# Mutating a minibinder against Sphingobacterium TsaB

The target is the Sphingobacterium tRNA threonylcarbamoyladenosine biosynthesis protein TsaB: MSNYILQIDTATEICSVSISADGVLIGEYAVQEVNVHASMLTVYIDRLLKELSLDYKDLSAVAVSKGPGSYTGLRIGVSTAKGLCYALDIPLLGINTLDSMFEGYATHFGLADDCLYVPMLDARRMEVYMAIFDSSRNSVKDTAAVIVDMDTFDAFPQKKIVLFGSGANKLGELLSDRKHIMIDDQYRHSSTYLSKIAFQRLQRKEIEDLVYFEPFYLKEFVATVSKKLI

The starting design is a 90-residue minibinder: RRKRRIRRLIRIMRRELFEFFELIEDDDEDDEEFEALLKAFEGDDDDDDDDDEEDVEAFLAFLKSSDANPELREFFKNLVKMLFKIIKDR

This is the structural model for those sequences.
């Protein structure tokens, strides 16, 4: 009867799995530092199903945060999701990490009039992955890699700008004199924010090609000499 | 049908593993472990059940013997074990 969707998000520093029924969250596991505990992902999935009295065959789809995000983290989540979808013969749903961040922020904190909301992920140095949404949930700027400086948000002089996510925290000193910019450090990322988006995509049959699906790498991954020695 | 699904699962997992090896790949042509893995997975086109079991065992043996990142190795080992059990139980 219900469409059970397994939701996997390893695009940030967390390892988060959850299950929703018809887009409504019914269970969750999350831990910090996905790169240290990658092997536990399959254990959390198995435990979550058992605690909910579900079998793998009860799943209708797997949703995964497809990126942008950590290269290694994305491979962990995407590999798991592709494997499960193949083994169970169920659809794969790929969801933009910043879209789920905005959904989670809007749901937990609400949206104030005349504000812009900017989910951000760290992309090293002074770069972030970011998108911009308005208070009516419209996309103002699509997902991009951006080098943030003091003037980045001057295009919106009469709007309050709310930054959140892991990329926002490193900008505090740079943007400290900008009165229309607020960094909200209360946001906590979670795979549970995939729930509504995943169910809507499943209902619309917006599924991925299992063979060719790849993480959304916004920046080219450049292999360096250091990966040989690590 | 089950052996076809097992063989396809191994091909998917080889592709995912190959993506990880590109992260650590260099111009050194002496990576004997990687070449042995490729040979183990490029076996005959025979769809015999024994071949599928040998392919899985070869993949698991490679993961056990790999000098790659231990956490990623354990991740792939656990993933393959979970997926193999799902297919067998169907």
């Amino acid at each position: 009867m219900s469409n059970y969707i397994l939701q996997i998000d390893t695009a940030t520093e967390i390892c988060s799995v959850s299950i929703s029924a018809d887009g409504v969250l019914i269970g969750e596991y999350a831990v910090q530092e996905v790169n240290v505990h990658a092997s536990m992902l399959t254990v959390y999935i198995d435990r979550l199903l058992k605690e909910l009295s579900l079998d793998y065959k009860d799943l209708s789809a797997v949703a995964v945060s497809k990126g942008p995000g950590s290269y290694t983290g994305l491979r962990i989540g995407v590999s798991t999701a592709k494997g499960l979808c193949y083994a169970l013969d169920i659809p794969l749903l790929g969801i933009n990490t910043l879209d789920s961040m905005f959904e989670g922020y809007a749901t937990h904190f609400g949206l104030a009039d005349d504000c812009l909301y900017v989910p951000m992920l760290d992309a090293r140095r002074m770069e972030v992955y970011m998108a911009i949404f308005d208070s009516s949930r419209n996309s103002v700027k699509d997902t991009a890699a951006v080098i943030v400086d003091m003037d980045t948000f001057d295009a919106f002089p009469q709007k309050k700008i709310v930054l959140f996510g892991s990329g926002a925290n490193k900008l505090g000193e740079l943007l400290s004199d900008r009165k229309h910019i607020m960094i909200d450090d209360q946001y906590r990322h979670s795979s549970t924010y995939l729930s509504k988006i995943a169910f809507q995509r499943l209902q619309r049959k917006e599924i991925e090609d299992l063979v060719y699906f790849e993480p959304f790498y916004l920046k080219e991954f450049v292999a360096t000499v250091s990966k040989k020695l690590i | 049908r089950r052996k076809r699904r097992i063989r396809r699962l191994i091909r998917i997992m080889r592709r995912e593993l190959f993506e990880f090896f590109e992260l650590i790949e260099d111009d050194d042509e002496d990576d004997e472990e990687f070449e042995a893995l490729l040979k183990a997975f490029e076996g005959d086109d025979d769809d015999d059940d024994d071949d599928d079991e040998e392919d899985v065992e070869a993949f698991l043996a490679f993961l056990k013997s790999s000098d790659a990142n231990p956490e990623l190795r354990e991740f792939f080992k656990n993933l393959v074990k979970m997926l193999f059990k799902i297919i067998k139980d169907r």

The site is mostly helical, running through target Val36 to Thr42 and Thr72 to Leu88, with Tyr56 and loop residue Glu214 alongside. The binder meets it with helices 1 and 4. All structures and binding outcomes here are computational estimates, and none has been measured. Each trial mutates the parent sequence, the best design so far.

## p.Ile12Tyr and p.Leu23Gln

Does helix 1 benefit from more polar side chains? Binder Ile12 rests against target Tyr86, and Leu23 against target Phe221.

Predicted binding is essentially unchanged, so the parent stays. The binder shifts, and Tyr12 hydrogen-bonds to the target's Ser79 backbone. Gln23 has no steady partner and binder Glu16 loses its salt bridge to target Arg75, so gains and losses may cancel.

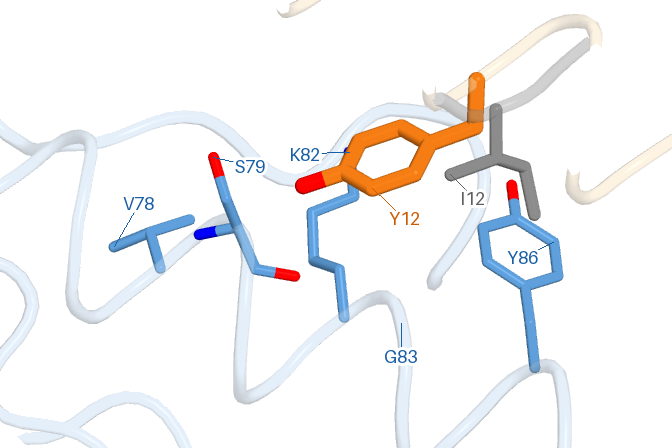
p.Ile12Tyr near target Ser79, Lys82 and Tyr86, with the old side chain gray, the new one orange and target residues blue. The close-ups each come from a single predicted structure, whose polar contacts are dashed; the discussion ignores those that don't recur across predictions.

## p.Phe21Leu and p.Asp67Lys

Can residues without steady target contacts matter? Binder Phe21 sits in helix 1 and Asp67 in a loop.

The modelled interface improves, and this becomes the parent sequence. Neither replacement engages the target, although binder Glu19 gains a salt bridge to target Arg75. The effect is probably indirect and cannot be assigned to either mutation.

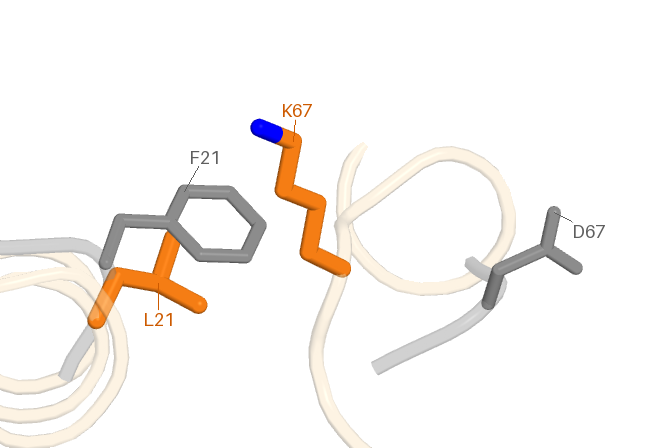
p.Phe21Leu and p.Asp67Lys, with no target residue close enough to draw.

## p.Arg8Tyr and p.Glu71Tyr

What happens when tyrosines replace two charged residues? Binder Arg8 touches target Tyr86, while Glu71, in helix 4, hydrogen-bonds to target Ala38 and Ser39.

The prediction hardly moves, and the parent is retained. Tyr8 keeps the Tyr86 contact but Tyr71 disengages, suggesting that the glutamate's hydrogen bonds are dispensable here.

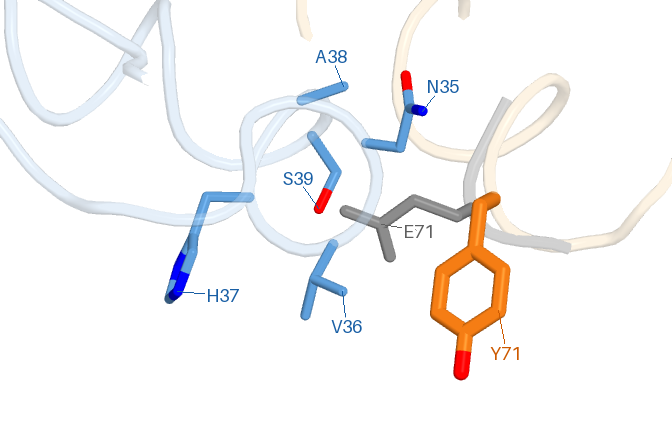
p.Glu71Tyr beside target Val36, Ala38 and Ser39.

## p.Arg5Phe and p.Asp26Glu

How does an aromatic ring fare early in helix 1? Binder Arg5 hydrogen-bonds to the backbone of target Tyr86 and Ala87, while loop residue Asp26 has no steady partner.

The result is a predicted loss, and the pair is dropped. Phe5 leans on Tyr86, and Glu26 stays unengaged. A phenyl ring cannot replace arginine's hydrogen bonds, which may explain the cost.

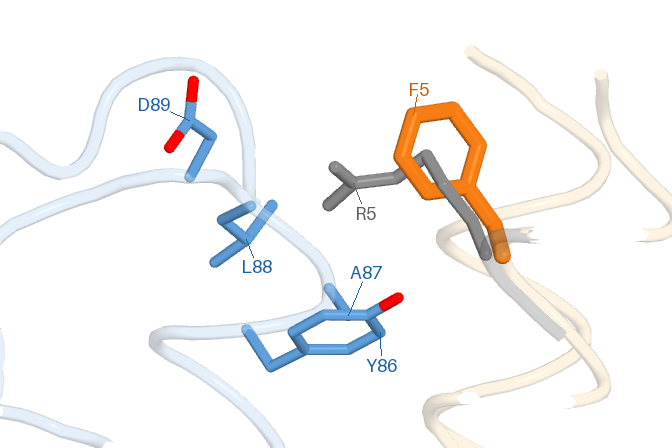
p.Arg5Phe near target Tyr86 and Ala87.

## p.Glu71Asp and p.Leu83Phe

Does helix 4 suit a shorter acid and a larger hydrophobe? Binder Glu71 bonds to target Ala38 and Ser39, and Leu83 lies against target Gly83, Leu84 and Ala87.

This design is predicted to bind far worse and is discarded. Asp71 preserves the hydrogen bonds, while Phe83 additionally reaches target Thr80. The ring may crowd a closely fitted surface, though it is not tested alone.

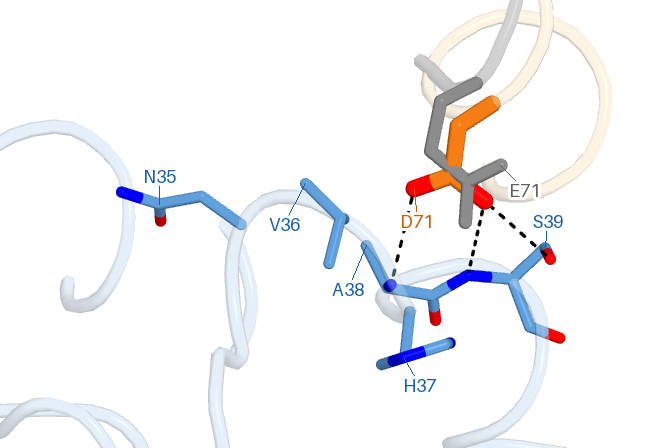
p.Glu71Asp beside target His37, Ala38 and Ser39.

## p.Ile24Leu and p.Leu79Phe

What does reshaping two hydrophobic side chains do? Binder Ile24, in helix 1, has no steady contact, while Leu79, in helix 4, meets target Thr42, Ser79 and Thr80.

The modelled interface deteriorates sharply, so the parent stands. Leu24 remains unengaged, Phe79 extends to target Gly83, and the binder shifts. Excess bulk between the helices is a plausible cause.

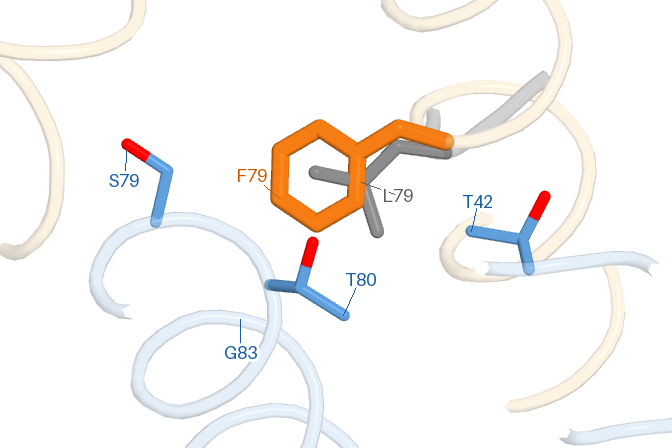
p.Leu79Phe among target Thr42, Ser79, Thr80 and Gly83.

## p.Phe20Asp and p.Glu74Ser

What do smaller, polar residues bring? Binder Phe20 covers target Thr72, Arg75 and Ile76, and Glu74 touches target Ser39.

The variant is expected to be a much weaker binder and is set aside. Asp20 forms a salt bridge with Arg75, while Ser74 only grazes Ser39. The binder shifts, and its Glu16 loses its own Arg75 bridge. The new charge pair probably cannot make up for the ring's nonpolar contact.

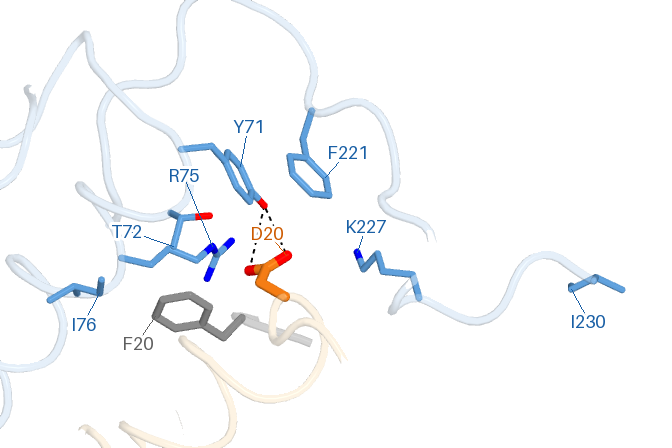
p.Phe20Asp near target Thr72, Arg75 and Ile76.

## p.Glu71Asp and p.Arg90Gln

How does the shorter acid fare with a neutral final residue? Binder Glu71 bonds to target Ala38 and Ser39. Arg90 bonds to the target's Ala87 backbone and touches its Leu88.

Predicted binding holds level, and the parent remains. In a shifted pose, Asp71 disengages and Gln90 keeps the backbone bond. This tolerance points toward p.Leu83Phe as the source of the earlier large loss.

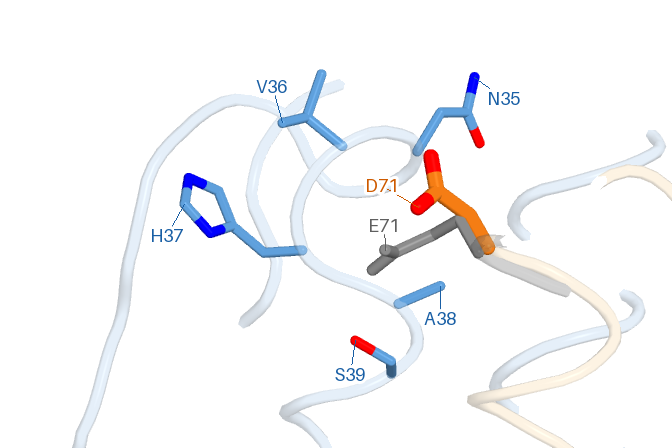
p.Glu71Asp near target Val36, Ala38 and Ser39.

## p.Ile12Tyr and p.Asp26Gly

Does tyrosine behave differently alongside a loop glycine? Binder Ile12 contacts target Tyr86, and Asp26 has no steady partner.

The design is predicted to bind worse and is not kept. Tyr12 again bonds to the target's Ser79 backbone, and Gly26 just brushes target Lys227. Binder Glu16 loses its salt bridge to target Lys82, perhaps because the ring intrudes. Glycine's flexibility could also contribute.

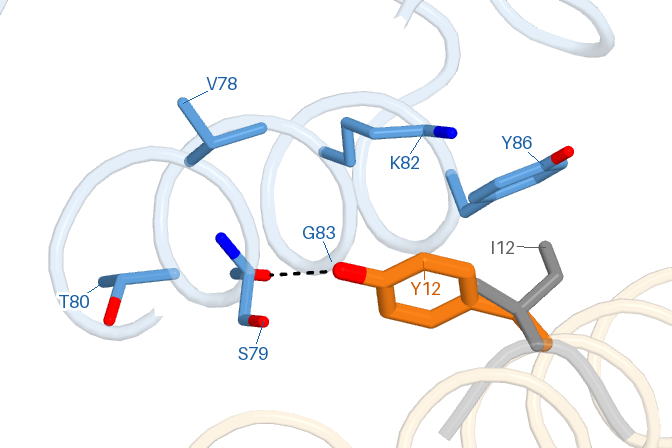
p.Ile12Tyr near target Ser79, Lys82, Gly83 and Tyr86.

## p.Glu33Asn and p.Lys81Tyr

What follows from removing two charges? Binder Glu33, in helix 2, and Lys81, in helix 4, both lack steady target contacts.

There is a predicted gain, and the pair joins the parent sequence. Neither new residue engages the target, and binder Leu23 loses touch with target Phe221. The contacts do not explain this result.

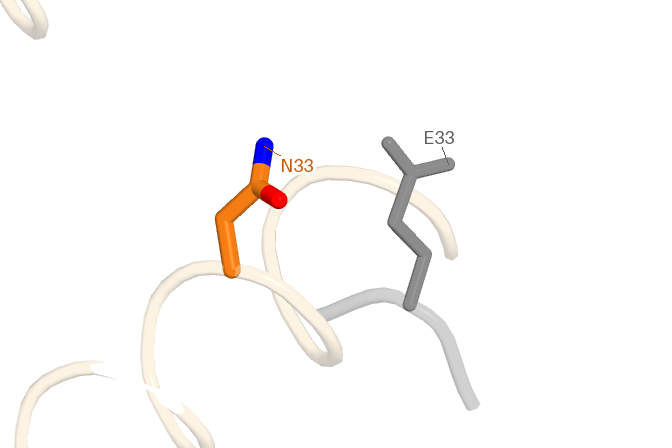
p.Glu33Asn, with the old binder laid onto the new pose and no target residue close enough to draw.

## p.Leu72Ile and p.Arg90Gln

How does a leucine isomer combine with the terminal glutamine? Binder Leu72, in helix 4, currently has no steady contact, while Arg90 bonds to the target's Ala87 backbone.

This is expected to be a stronger binder, and both mutations carry forward. Ile72 settles against target Ile76, and Gln90 preserves the bond. The added hydrophobic contact may help, but neither mutation is isolated.

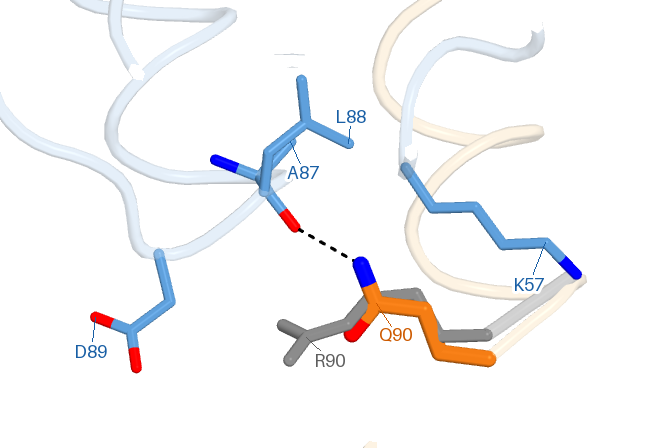
p.Arg90Gln near target Ala87 and Leu88.

## p.Leu9Ile and p.Ile12Phe

Does target Tyr86 suit different hydrophobic neighbours? Binder Leu9 and Ile12 both rest against it.

The modelled interface deteriorates, leaving the parent in place. Ile9 adds target Ala87, and Phe12 spreads over target Ser79, Lys82 and Gly83. Binder Glu16 again loses its Lys82 bridge, so the broader contact may come at a neighbour's expense.

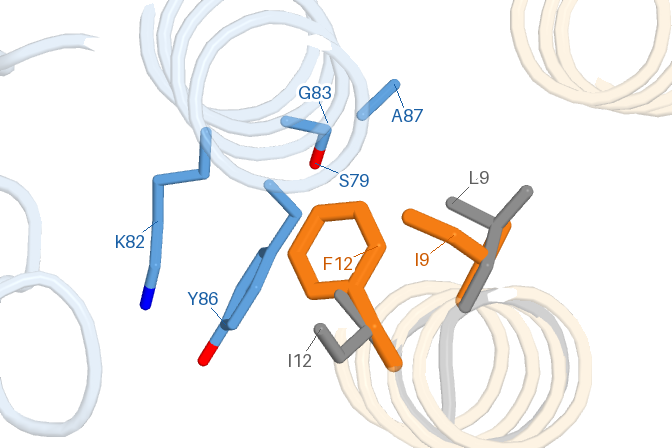
p.Ile12Phe and p.Leu9Ile near target Lys82, Tyr86 and Ala87.

## p.Glu19Ile and p.Asp89Asn

What is the effect of neutralising two acids? Binder Glu19 pairs with target Arg75 but lies near the like-charged target Glu214. Asp89, in helix 4, has no steady partner.

A predicted loss follows, and neither mutation is kept. Ile19 touches target Arg75 and Phe221, while Asn89 stays unengaged. Losing the salt bridge may outweigh any relief from repulsion.

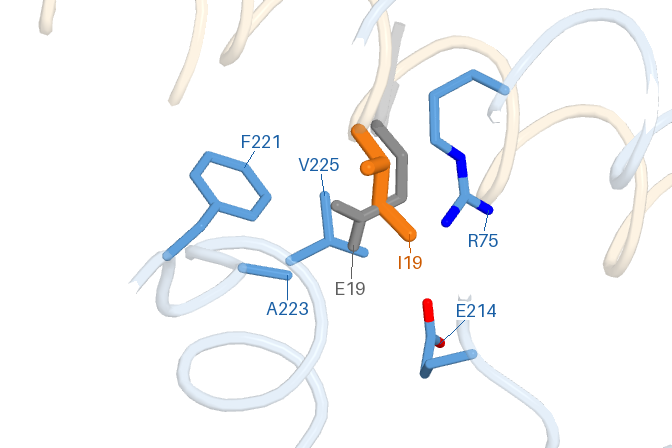
p.Glu19Ile near target Arg75, Glu214 and Phe221.

## p.Arg5Tyr and p.Met13Gln

How do tyrosine and glutamine fare in helix 1? Binder Arg5 bonds to the backbone of target Tyr86 and Ala87, and Met13 skims target Ser79 and Gly83.

The predicted loss is large, so the parent stands. Tyr5 gives up those bonds and scarcely reaches Tyr86. Gln13 bonds to Ser79, possibly displacing binder Glu16, which loses its bonds to target Ser79 and Arg75.

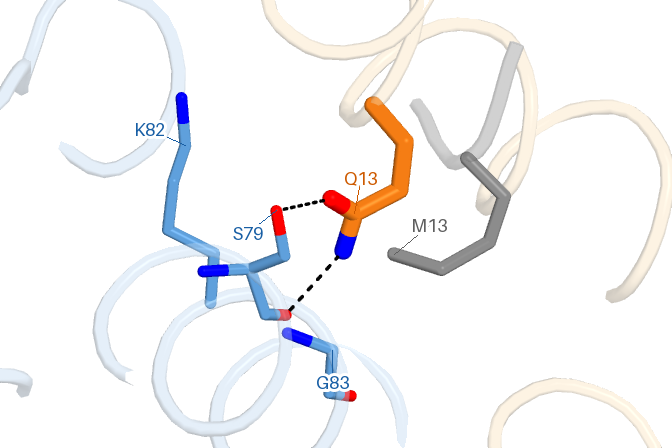
p.Met13Gln beside target Ser79, Lys82 and Gly83.

## p.Ile12Tyr and p.Glu71Asp

What happens when these two recurring mutations meet? Binder Ile12 touches target Tyr86, and Glu71 bonds to target Ala38 and Ser39.

The variant is expected to be a weaker binder and is dropped. The pose shifts, with Tyr12 bonding to the backbone of target Ser79 and Gly83, and Asp71 holding only Ser39. Binder Leu9 leaves target Tyr86 and Glu16 loosens against target Lys82, again suggesting that a ring disturbs its neighbours.

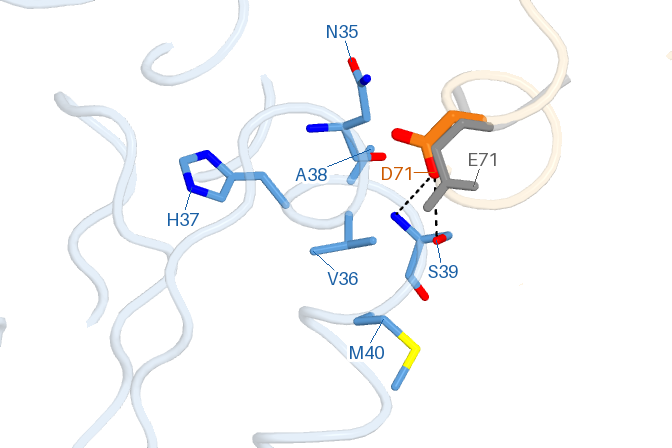
p.Glu71Asp near target Ala38 and Ser39.

## What this target wants

The best design carries p.Phe21Leu, p.Glu33Asn, p.Asp67Lys, p.Leu72Ile, p.Lys81Tyr and p.Arg90Gln. It has a confidently modelled interface and is predicted to bind far better than the start.

Its sequence is: RRKRRIRRLIRIMRRELFEFLELIEDDDEDDENFEALLKAFEGDDDDDDDDDEEDVEAFLAFLKSSKANPEIREFFKNLVYMLFKIIKDQ

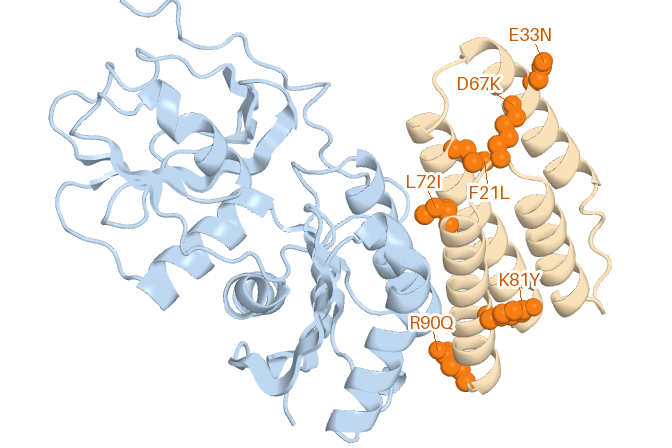
The final complex, with the target pale blue, the binder pale orange and side chains that differ from the start as orange spheres.

Because mutations come in pairs, each preference is an inference. In binder helix 1, the predictions favor Arg5 for bonding to the target backbone, aliphatic Leu9 and Ile12 against target Tyr86, and aromatic Phe20 over target Thr72 and Arg75. They favor acids at binder positions 16 and 19, pairing with target Arg75 and, for Glu16, Lys82.

In helix 4, they favor leucine at binder positions 79 and 83 and isoleucine at 72. The untested Phe75, Met82 and Ile86 complete that hydrophobic face. Binder position 71 is more forgiving, glutamine suffices at 90, and positions without target contacts are worth exploring.

The predictions argue against aromatic rings at binder positions 5, 79 and 83, and less firmly at 12. They also disfavor trading Phe20 for a charge, or adding contacts that disrupt Glu16.